Let's begin with the surface our binder covers: a sheet of strands and neighbouring loops, where hydrophobic patches lie among acidic and basic side chains. It belongs to a UPF0033 domain-containing protein from Vibrio, and the binder is an antibody Fv.

Here is the target: MERLLDLRAERCPMALLLAKRYVTTLTVGEEAEVILSDESSFQDVERYFRLKNHLVISEKIDDGFRLKVVIQN

Here is the starting Fv: VH: QVQLVQSGAEVKKPGASVKVSCKASGYNFLNSEIHWVRQAPGQGLEWMGRIIPLGGITKYAPRLQDRVTMTRDTSTSTVYMELSSLRSEDTAVYYCARRYSGGLGYWGQGTTVTVSS VL: DVVMTQSPLSLPVTLGQPASISCKSSQSLQRGQRITYLNWFQQRPGQSPRRLIYEASKRASGVPDRFSGSGSGTDFTLKISRVEAEDVGVYYCMQSRQFPYTFGQGTRLEIK

A model of the two together, with the target as the first chain:
């Protein structure tokens, strides 16, 4: 099941905190999408997911930034 | 510019398999997802599944999961959709599409697959 | 599966007149926030689908402003303010909230 966390109304440090808490509720193989409007927040969240060794795809989109994370551990 | 170019039309007999390719260009192939959608003659659209090229990670429509396989070749920026045990009702145009901004933002030109005895 | 139901299925329209297409989903397409996972596509005769609208109301790049989308929750509408000859084709709504993605049955727009 695809899951979405829309953080376009948030900025760091809150955006990162919410993203961290959200992905800790997921198990290996689960997928989530995170949408952000702030480039700095996007980079912080992306960096966090990569540091946790999850599979991450990232993309600038028309209405902000998109992260797709697949839980690997 | 984003382009998704698909392989040519195929004619198959019942029981055979078909493998359709979709070559992507104009964007970072590993930063997106490719979906497959088919359309039987005169009918609507049916989502078949999706692959994430970066890890080869797939999800398939439950109706098709026993017969569909999606793969990719990262060196050629190409995804493949293979449908096995073909039946006449699999006659359709098969589209690849790139997920973008919450949906299927870019589409290939379509590949006609005809299954007849 | 989320069932998407379009009406009407056939829509004859006089050139220059408005057109309106309804799409209803069997489940809410919102996830507690403002994102609505509803897309509209146009398929001209012999062509691939083309996305017109995403997030229920946002026009895709290159789509004329005579196309607009509205709605939330389970009820959605695509409007064409002044139908042109090039608008002939089949229009589909699609939900991308959850797999499998599902489409409405299509609405065939024709010039009468």
């Amino acid at each position: 099941m695809e899951r979405l966390l829309d953080l376009r109304a948030e900025r760091c440090p809150m955006a990162l905190l919410l993203a961290k808490r959200y992905v800790t509720t997921l198990t290996v193989g689960e997928e989530a999408e995170v949408i952000l409007s702030d480039e700095s927040s996007f980079q912080d969240v992306e960096r966090y997911f990569r540091l946790k060794n999850h599979l991450v795809i990232s993309e600038k989109i028309d209405d902000g930034f998109r992260l797709k994370v697949v839980i690997q551990n | 510019q984003v382009q998704l170019v698909q392989s040519g039309a195929e004619v198959k007999k019942p029981g055979a398999s078909v493998k359709v390719s979709c070559k992507a260009s104009g964007y970072n192939f590993l930063n997106s997802e490719i979906h497959w959608v088919r359309q039987a003659p005169g009918q609507g659209l049916e989502w078949m599944g999706r692959i994430i090229p970066l890890g080869g990670i797939t999800k398939y429509a439950p109706r098709l999961q026993d017969r569909v396989t999606m793969t990719r070749d990262t060196s050629t920026s190409t995804v493949y959709m293979e449908l096995s045990s073909l039946r006449s009702e699999d006659t359709a145009v098969y589209y690849c599409a790139r997920r973008y901004s919450g949906g299927l933002g870019y589409w290939g030109q379509g590949t006609t697959v005809t299954v007849s005895s | 599966d989320v069932v998407m139901t379009q009406s009407p299925l056939s829509l004859p329209v006089t050139l220059g007149q408005p057109a309106s297409i309804s799409c209803k989903s069997s489940q809410s397409l919102q996830r507690g926030q403002r994102i609505t996972y509803l897309n509209w596509f146009q398929q001209r005769p012999g062509q691939s689908p083309r996305r017109l609208i995403y997030e229920a109301s946002k026009r895709a790049s290159g789509v004329p402003d005579r196309f607009s989308g509205s709605g939330s929750g389970t009820d959605f509408t695509l409007k064409i303010s002044r139908v042109e000859a090039e608008d002939v084709g089949v229009y589909y709504c699609m939900q991308s909230r959850q797999f499998p993605y599902t489409f409405g049955q299509g609405t065939r727009l024709e010039i009468k």

Every structure and outcome here is computed, not measured. H: and L: mark the binder's heavy and light chains, and target residues have no prefix. Numbering is sequential along each chain, rather than following an antibody scheme. We compare each variant with its parent, the best design so far.

## Variant 1: Light-chain aromatics

We start with L:Tyr37→Phe in CDR-L1 and L:Phe99→Lys in CDR-L3. The tyrosine rests on Leu4, while the phenylalanine only grazes Glu2 and Glu31.

Taken as a pair, these mutations appear to favor predicted binding, giving us a new parent. L:Phe37 stays on Leu4, L:Lys99 forms a salt bridge with Glu2 despite nearby Lys68, and L:Arg97 gains contacts with Met1 and the Glu2 backbone. Lysine plausibly suits this acidic spot, though either mutation could contribute.

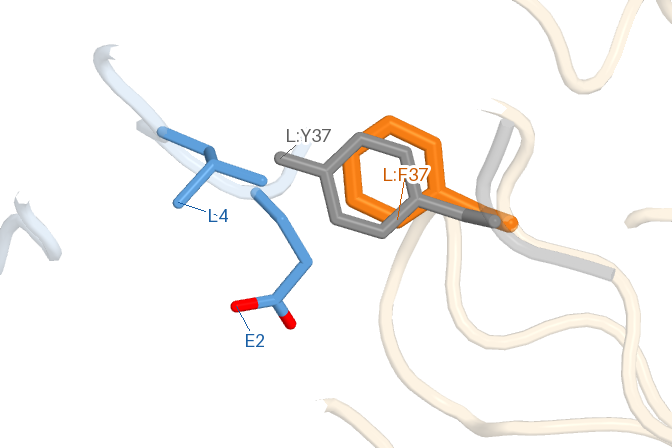
L:Tyr37→Phe beside Glu2 and Leu4, with the old side chain gray, the new one orange and target residues blue. Here and below, any dashes link polar atoms that lie close in one sampled model; some don't hold up in repeat predictions, and the text doesn't count them.

## Variant 2: A ring and a charge reversal

Next come H:Gly55→Tyr in CDR-H2 and H:Arg99→Asp in CDR-H3. The glycine hardly reaches Leu55; the arginine pairs with Glu33, close to positively charged Arg66.

This variant is predicted to bind far less tightly than the parent, which stays. H:Tyr55 covers Leu55 through Ile57 and H:Asp99 pairs with Arg66, but the Glu33 bridge and L:Arg97's contacts disappear. Aspartate probably fits poorly among the surrounding acids.

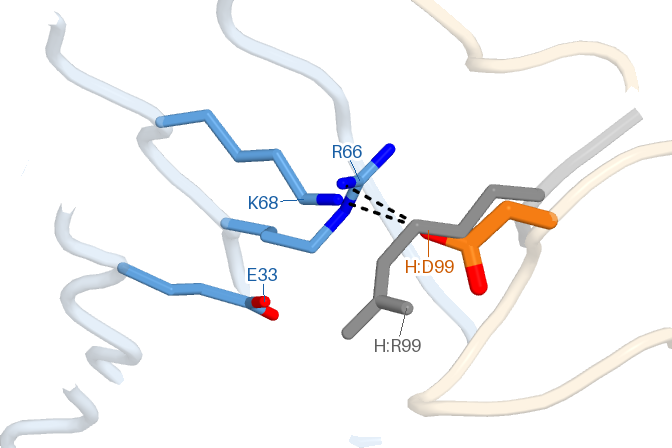
H:Arg99→Asp with Glu33, Arg66 and Lys68.

## Variant 3: CDR-H2 and CDR-L1

Now H:Gly55→Tyr, at the fringe of Leu55, comes with L:Gln30→Glu, where the glutamine has no lasting target contact.

The prediction flags a possible affinity loss, so we keep the parent. Tyrosine lies against Leu55 and hydrogen-bonds to the Val56 backbone, but H:Leu54 loses Leu55 and H:Ile57 loses Val70. The ring may displace its neighbours, although the added charge could also matter.

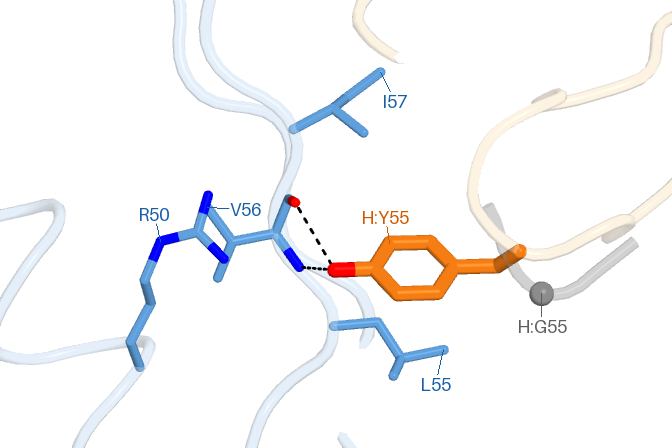
H:Gly55→Tyr with Leu55, Val56 and Ile57.

## Variant 4: Small polar residues

Consider H:Asn31→Asp in CDR-H1 with H:Ser101→His in CDR-H3. The asparagine hydrogen-bonds to the Ser58 backbone, and the serine skims Ile61 and Asp62.

Together, they appear to strongly disfavor modelled binding, and neither is kept. Histidine reaches Ile61 and Asp62, but the Ser58 bond goes, as do light-chain contacts with Asp6, Arg8 and Asp63. Unlike asparagine, aspartate has no side-chain hydrogen-bond donor, which may explain part of the loss.

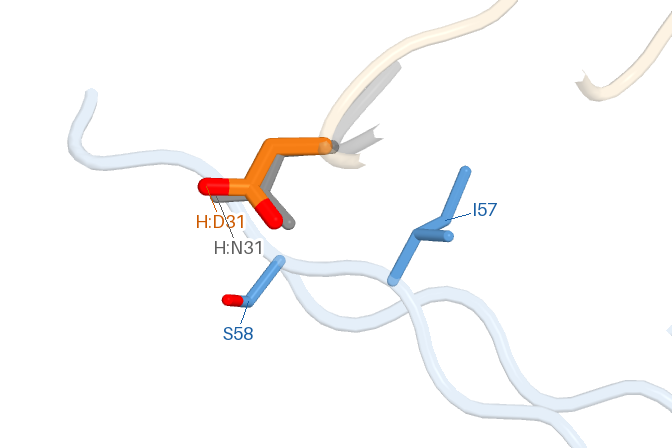
H:Asn31→Asp with Ile57 and Ser58.

## Variant 5: An acid and a hydroxyl

Here H:Arg99→Asp joins the reversion L:Phe37→Tyr. In the parent, the arginine bridges to Glu33 and the phenylalanine touches Leu4.

By this prediction, the variant may well bind far less tightly than the parent, and we discard it. L:Tyr37 hydrogen-bonds to Glu33, but H:Asp99 now sits near Glu59. Trading a salt bridge for repulsion is a likely cost.

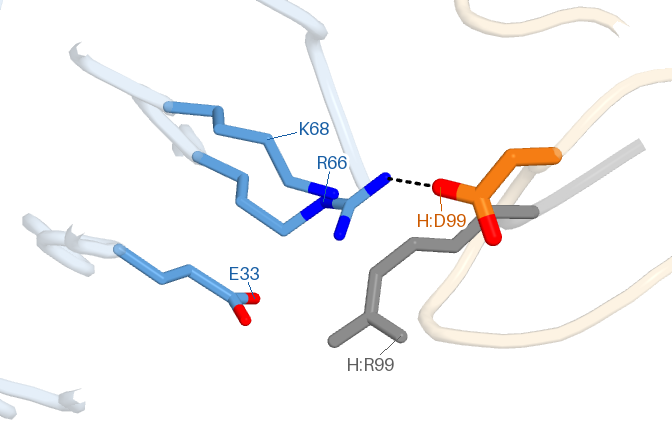
H:Arg99→Asp shown against Glu33, Arg66 and Lys68.

## Variant 6: CDR-H3 and CDR-L1

This variant combines H:Arg98→Trp, H:Gly102→Ala and L:Ile35→Leu. The arginine pairs with Glu59, the glycine has no stable target partner, and the isoleucine lies across Leu4 and Asp6.

The flag on this trio is a possible loss of computed affinity, so the parent stands. Tryptophan scarcely meets Glu59, alanine adds no contact, and leucine retains only Leu4. The interface seems to give up contacts without compensation, but we cannot tell which mutation matters.

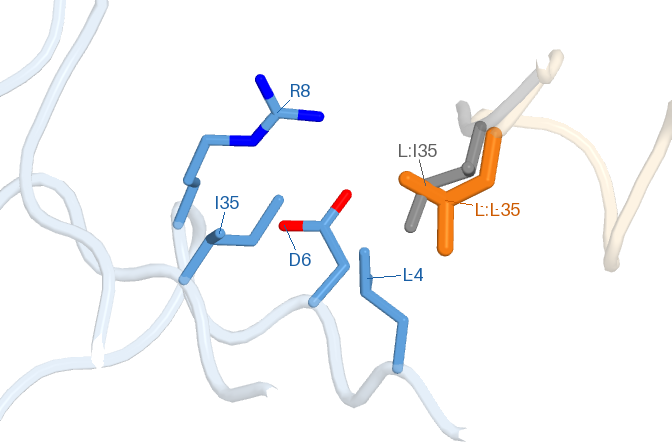
L:Ile35→Leu with Leu4, Asp6 and Arg8.

## Variant 7: Larger hydrophobic side chains

Take H:Gly55→Trp with H:Ser101→Ile. The glycine only brushes Leu55, as the serine does Ile61 and Asp62.

As a pair, they appear to disfavor predicted binding sharply, and both are dropped. Tryptophan spreads over Leu55, Val56, Ile57 and Val70, yet H:Ile52 loses Ile57, and H:Ile101 finds no steady partner. Again, a ring at H:55 may compete with existing packing.

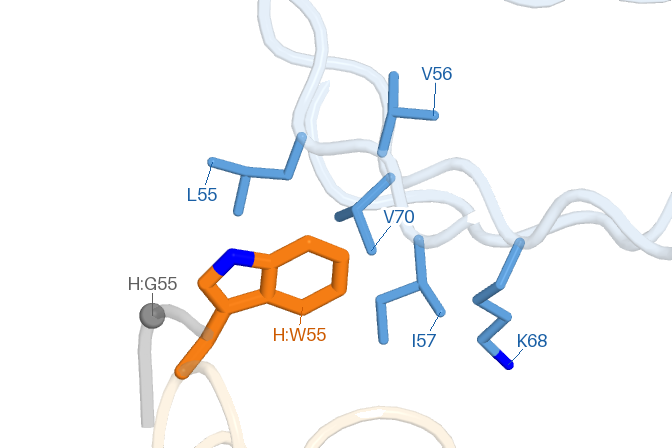
H:Gly55→Trp with Leu55, Val56, Ile57 and Val70.

## Variant 8: Across three loops

Now we have H:Leu54→Ala, H:Arg99→Tyr and L:Arg97→Lys. The leucine covers Leu55 and Ile57, H:Arg99 pairs with Glu33, and L:Arg97 holds Met1 and the Glu2 backbone.

The variant is expected to bind about as tightly as the parent, which remains. Alanine barely reaches the target and lysine lets go, but tyrosine hydrogen-bonds to Glu33 and leans on Arg66. Engaging Glu33 without repelling Arg66 may offset those losses.

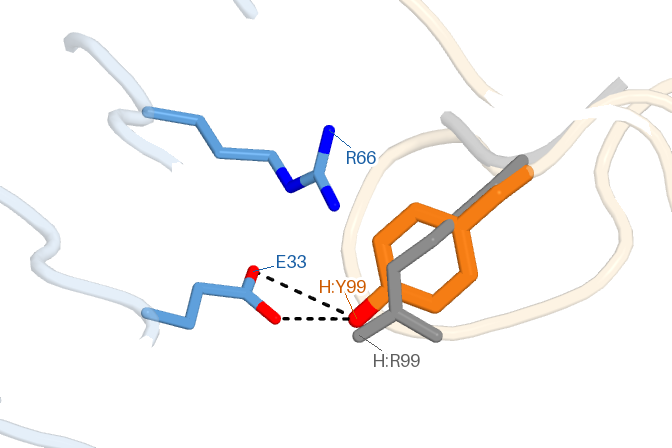
H:Arg99→Tyr with Glu33 and Arg66.

## Variant 9: Within CDR-L1

Here L:Gln30→Glu meets L:Phe37→Tyr. The glutamine makes no consistent target contact, while the phenylalanine sits on Leu4.

The calculation flags a possible drop in affinity, and we retain the parent. Tyrosine still touches Leu4 and glutamate remains unengaged, so the contacts don't explain this result.

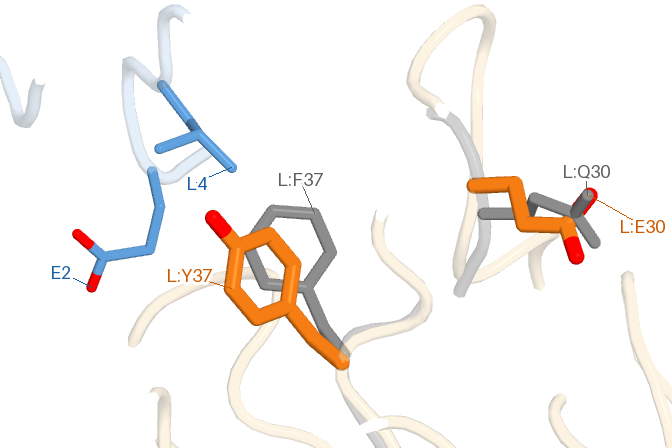
L:Phe37→Tyr and L:Gln30→Glu with Glu2 and Leu4.

## Variant 10: Heavy-chain charge and size

Next are H:Arg50→Glu in CDR-H2 and H:Gly102→Trp in CDR-H3. The arginine bridges to Glu31 near Lys68; the glycine has no regular target contact.

Taken together, these appear to disfavor computed binding, so neither goes forward. Tryptophan reaches the target's Ile35, Ile61 and Asp63, while H:Glu50 faces Glu31, acid against acid. That repulsion plausibly outweighs the added packing.

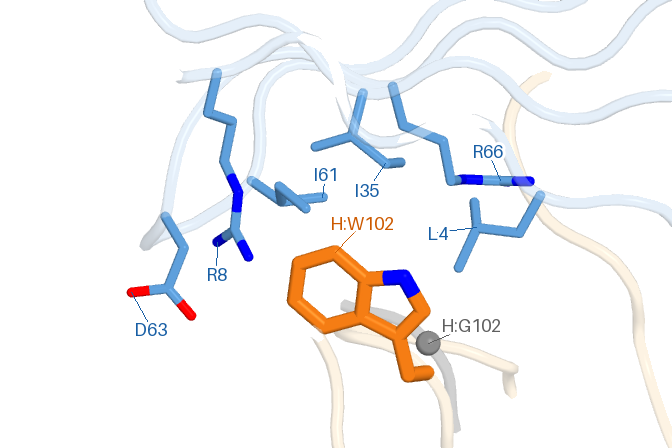
H:Gly102→Trp with the target's Ile35, Ile61, Asp63 and Arg66.

## Variant 11: CDR-L2 and CDR-L3

We turn to L:Ala56→Gly and L:Arg97→Gln. The alanine has no persistent target contact. The arginine touches Met1 and makes a backbone-to-backbone hydrogen bond with Glu2.

In the model, this variant may well bind more tightly than the parent, and it takes over. Glutamine preserves both contacts, suggesting that they need no positive charge. Elsewhere, the L:Arg34 backbone gains a hydrogen bond to Arg8, while H:Arg98 loses its Glu59 bridge. The light-chain loops may settle differently, but neither mutation is tested alone.

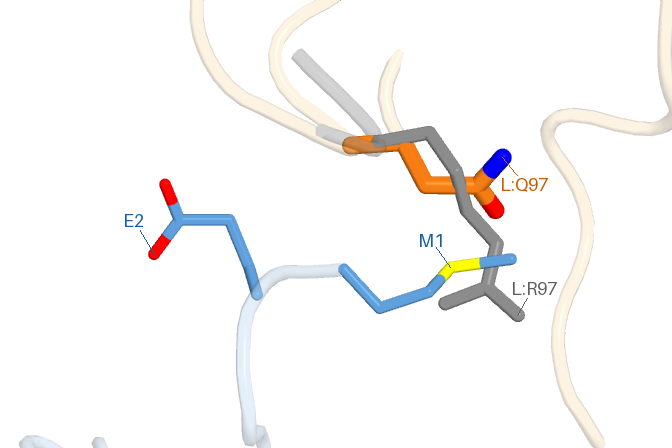
L:Arg97→Gln with Met1 and Glu2.

## Variant 12: Aromatics on both chains

Consider H:Asn31→Tyr, H:Tyr100→His and L:Arg34→Tyr. The asparagine bonds to Ser58, H:Tyr100 rests against Glu59 and Ile61, and the arginine's backbone bonds to Arg8 despite their like charges.

The flag here is a possible large loss of predicted affinity, and the parent stays. The binder cannot be placed reliably on the target, so we have no new contacts to interpret.

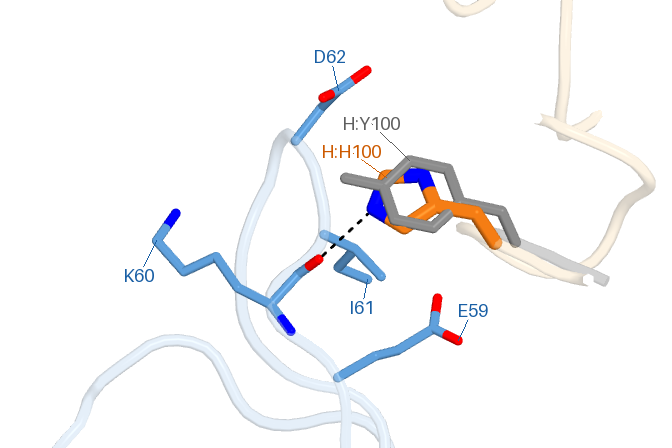
H:Tyr100→His with Glu59, Lys60, Ile61 and Asp62.

## Variant 13: CDR-H1 and CDR-H2

This time H:Asn31→Tyr accompanies H:Lys59→Arg. The asparagine holds the Ser58 backbone, and the lysine has no steady target partner.

Jointly, they appear to weigh heavily against predicted binding, and we set them aside. Tyrosine touches Ile57 instead of bonding to Ser58, arginine adds no contact, and light-chain contacts with Arg8 and Leu4 are lost. Both replacements for H:Asn31 point toward a preference for its small amide, though always alongside other mutations.

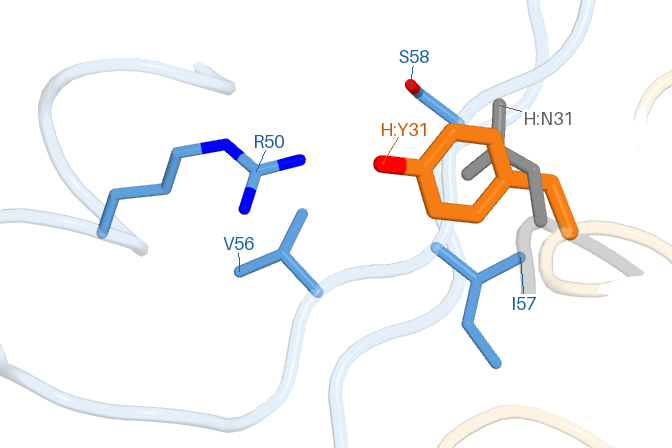
H:Asn31→Tyr with Val56, Ile57 and Ser58.

## Variant 14: A ring and an amide

Here we have H:Ile57→Tyr in CDR-H2 and L:Glu55→Gln in CDR-L2. The isoleucine contacts Val70; the glutamate bridges to Arg8 and Arg66.

This variant is predicted to bind much less tightly than the parent, which we keep. Tyrosine maintains the Val70 contact, but glutamine loses both bridges and merely grazes Asp63. Removing the charge between two target arginines is the likelier cause.

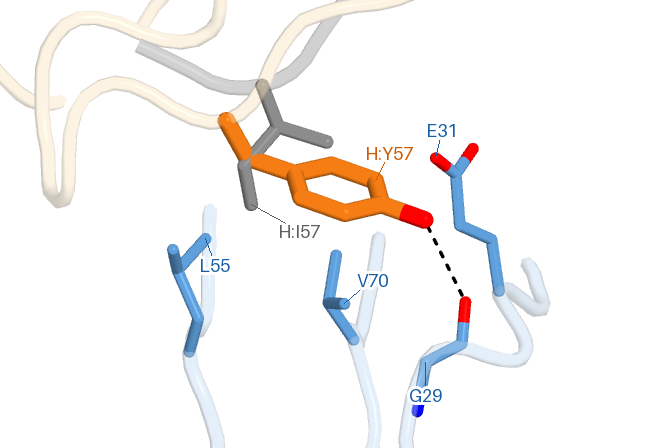
H:Ile57→Tyr with Glu31, Leu55 and Val70.

## Variant 15: Loops and framework

Now take H:Leu54→Ala, the framework mutation L:Tyr54→Arg, and L:Ser96→Asn in CDR-L3. The leucine lies on Leu55 and Ile57, while the tyrosine just brushes Asp63 and the serine Glu2.

Taken as a set, these appear to favor predicted binding, and all are kept. L:Arg54 forms a salt bridge with Asp63 despite nearby Arg66. Alanine still touches Leu55, asparagine hardly engages Glu2, and L:Tyr101 gains a hydrogen bond to Glu2. The new bridge is a plausible contributor, though no variant isolates it.

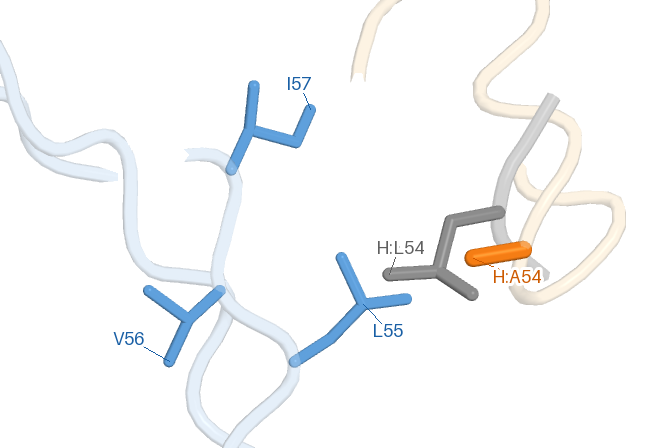
H:Leu54→Ala with Leu55, Val56 and Ile57.

## What this target wants

Variant 15 is the best design overall, with predicted binding far better than the start's. Alongside its own three mutations, it inherits L:Tyr37→Phe, L:Phe99→Lys, L:Ala56→Gly and L:Arg97→Gln.

Here is its sequence: VH: QVQLVQSGAEVKKPGASVKVSCKASGYNFLNSEIHWVRQAPGQGLEWMGRIIPAGGITKYAPRLQDRVTMTRDTSTSTVYMELSSLRSEDTAVYYCARRYSGGLGYWGQGTTVTVSS VL: DVVMTQSPLSLPVTLGQPASISCKSSQSLQRGQRITFLNWFQQRPGQSPRRLIREGSKRASGVPDRFSGSGSGTDFTLKISRVEAEDVGVYYCMQNQQKPYTFGQGTRLEIK

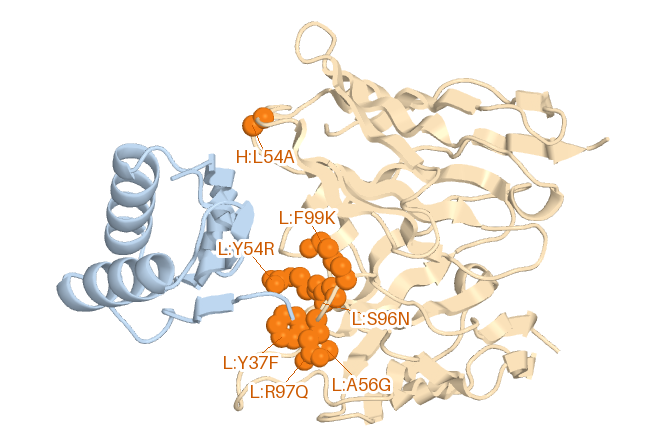
The whole final complex, with the target pale blue, the binder pale orange and side chains that differ from the start as orange spheres.

Because the mutations come in groups, our lessons about single positions are inferences. Above all, the predictions favor matching charge locally. They place positive side chains at H:50 for Glu31, L:99 for Glu2, and L:54 and L:58 for Asp63. They place acids at L:55 for Arg8 and Arg66, and at H:33 for Lys68. At H:99 they favor a partner for Glu33, either arginine or perhaps tyrosine.

They also favor backbone hydrogen bonds, from H:Asn31 to Ser58 and from L:Gln97 to Glu2. Hydrophobic packing completes the modelled interface: L:Ile35 and L:Phe37 on Leu4, H:Ile52 and H:Ala54 on Leu55, H:Ile57 on Val70, and H:Tyr100 on Ile61.

The predictions argue against acids at H:50 or H:99, neutralizing L:Glu55, aspartate or tyrosine at H:31, and large rings at H:55. On this surface, added bulk appears not to pay when it comes at the expense of existing contacts.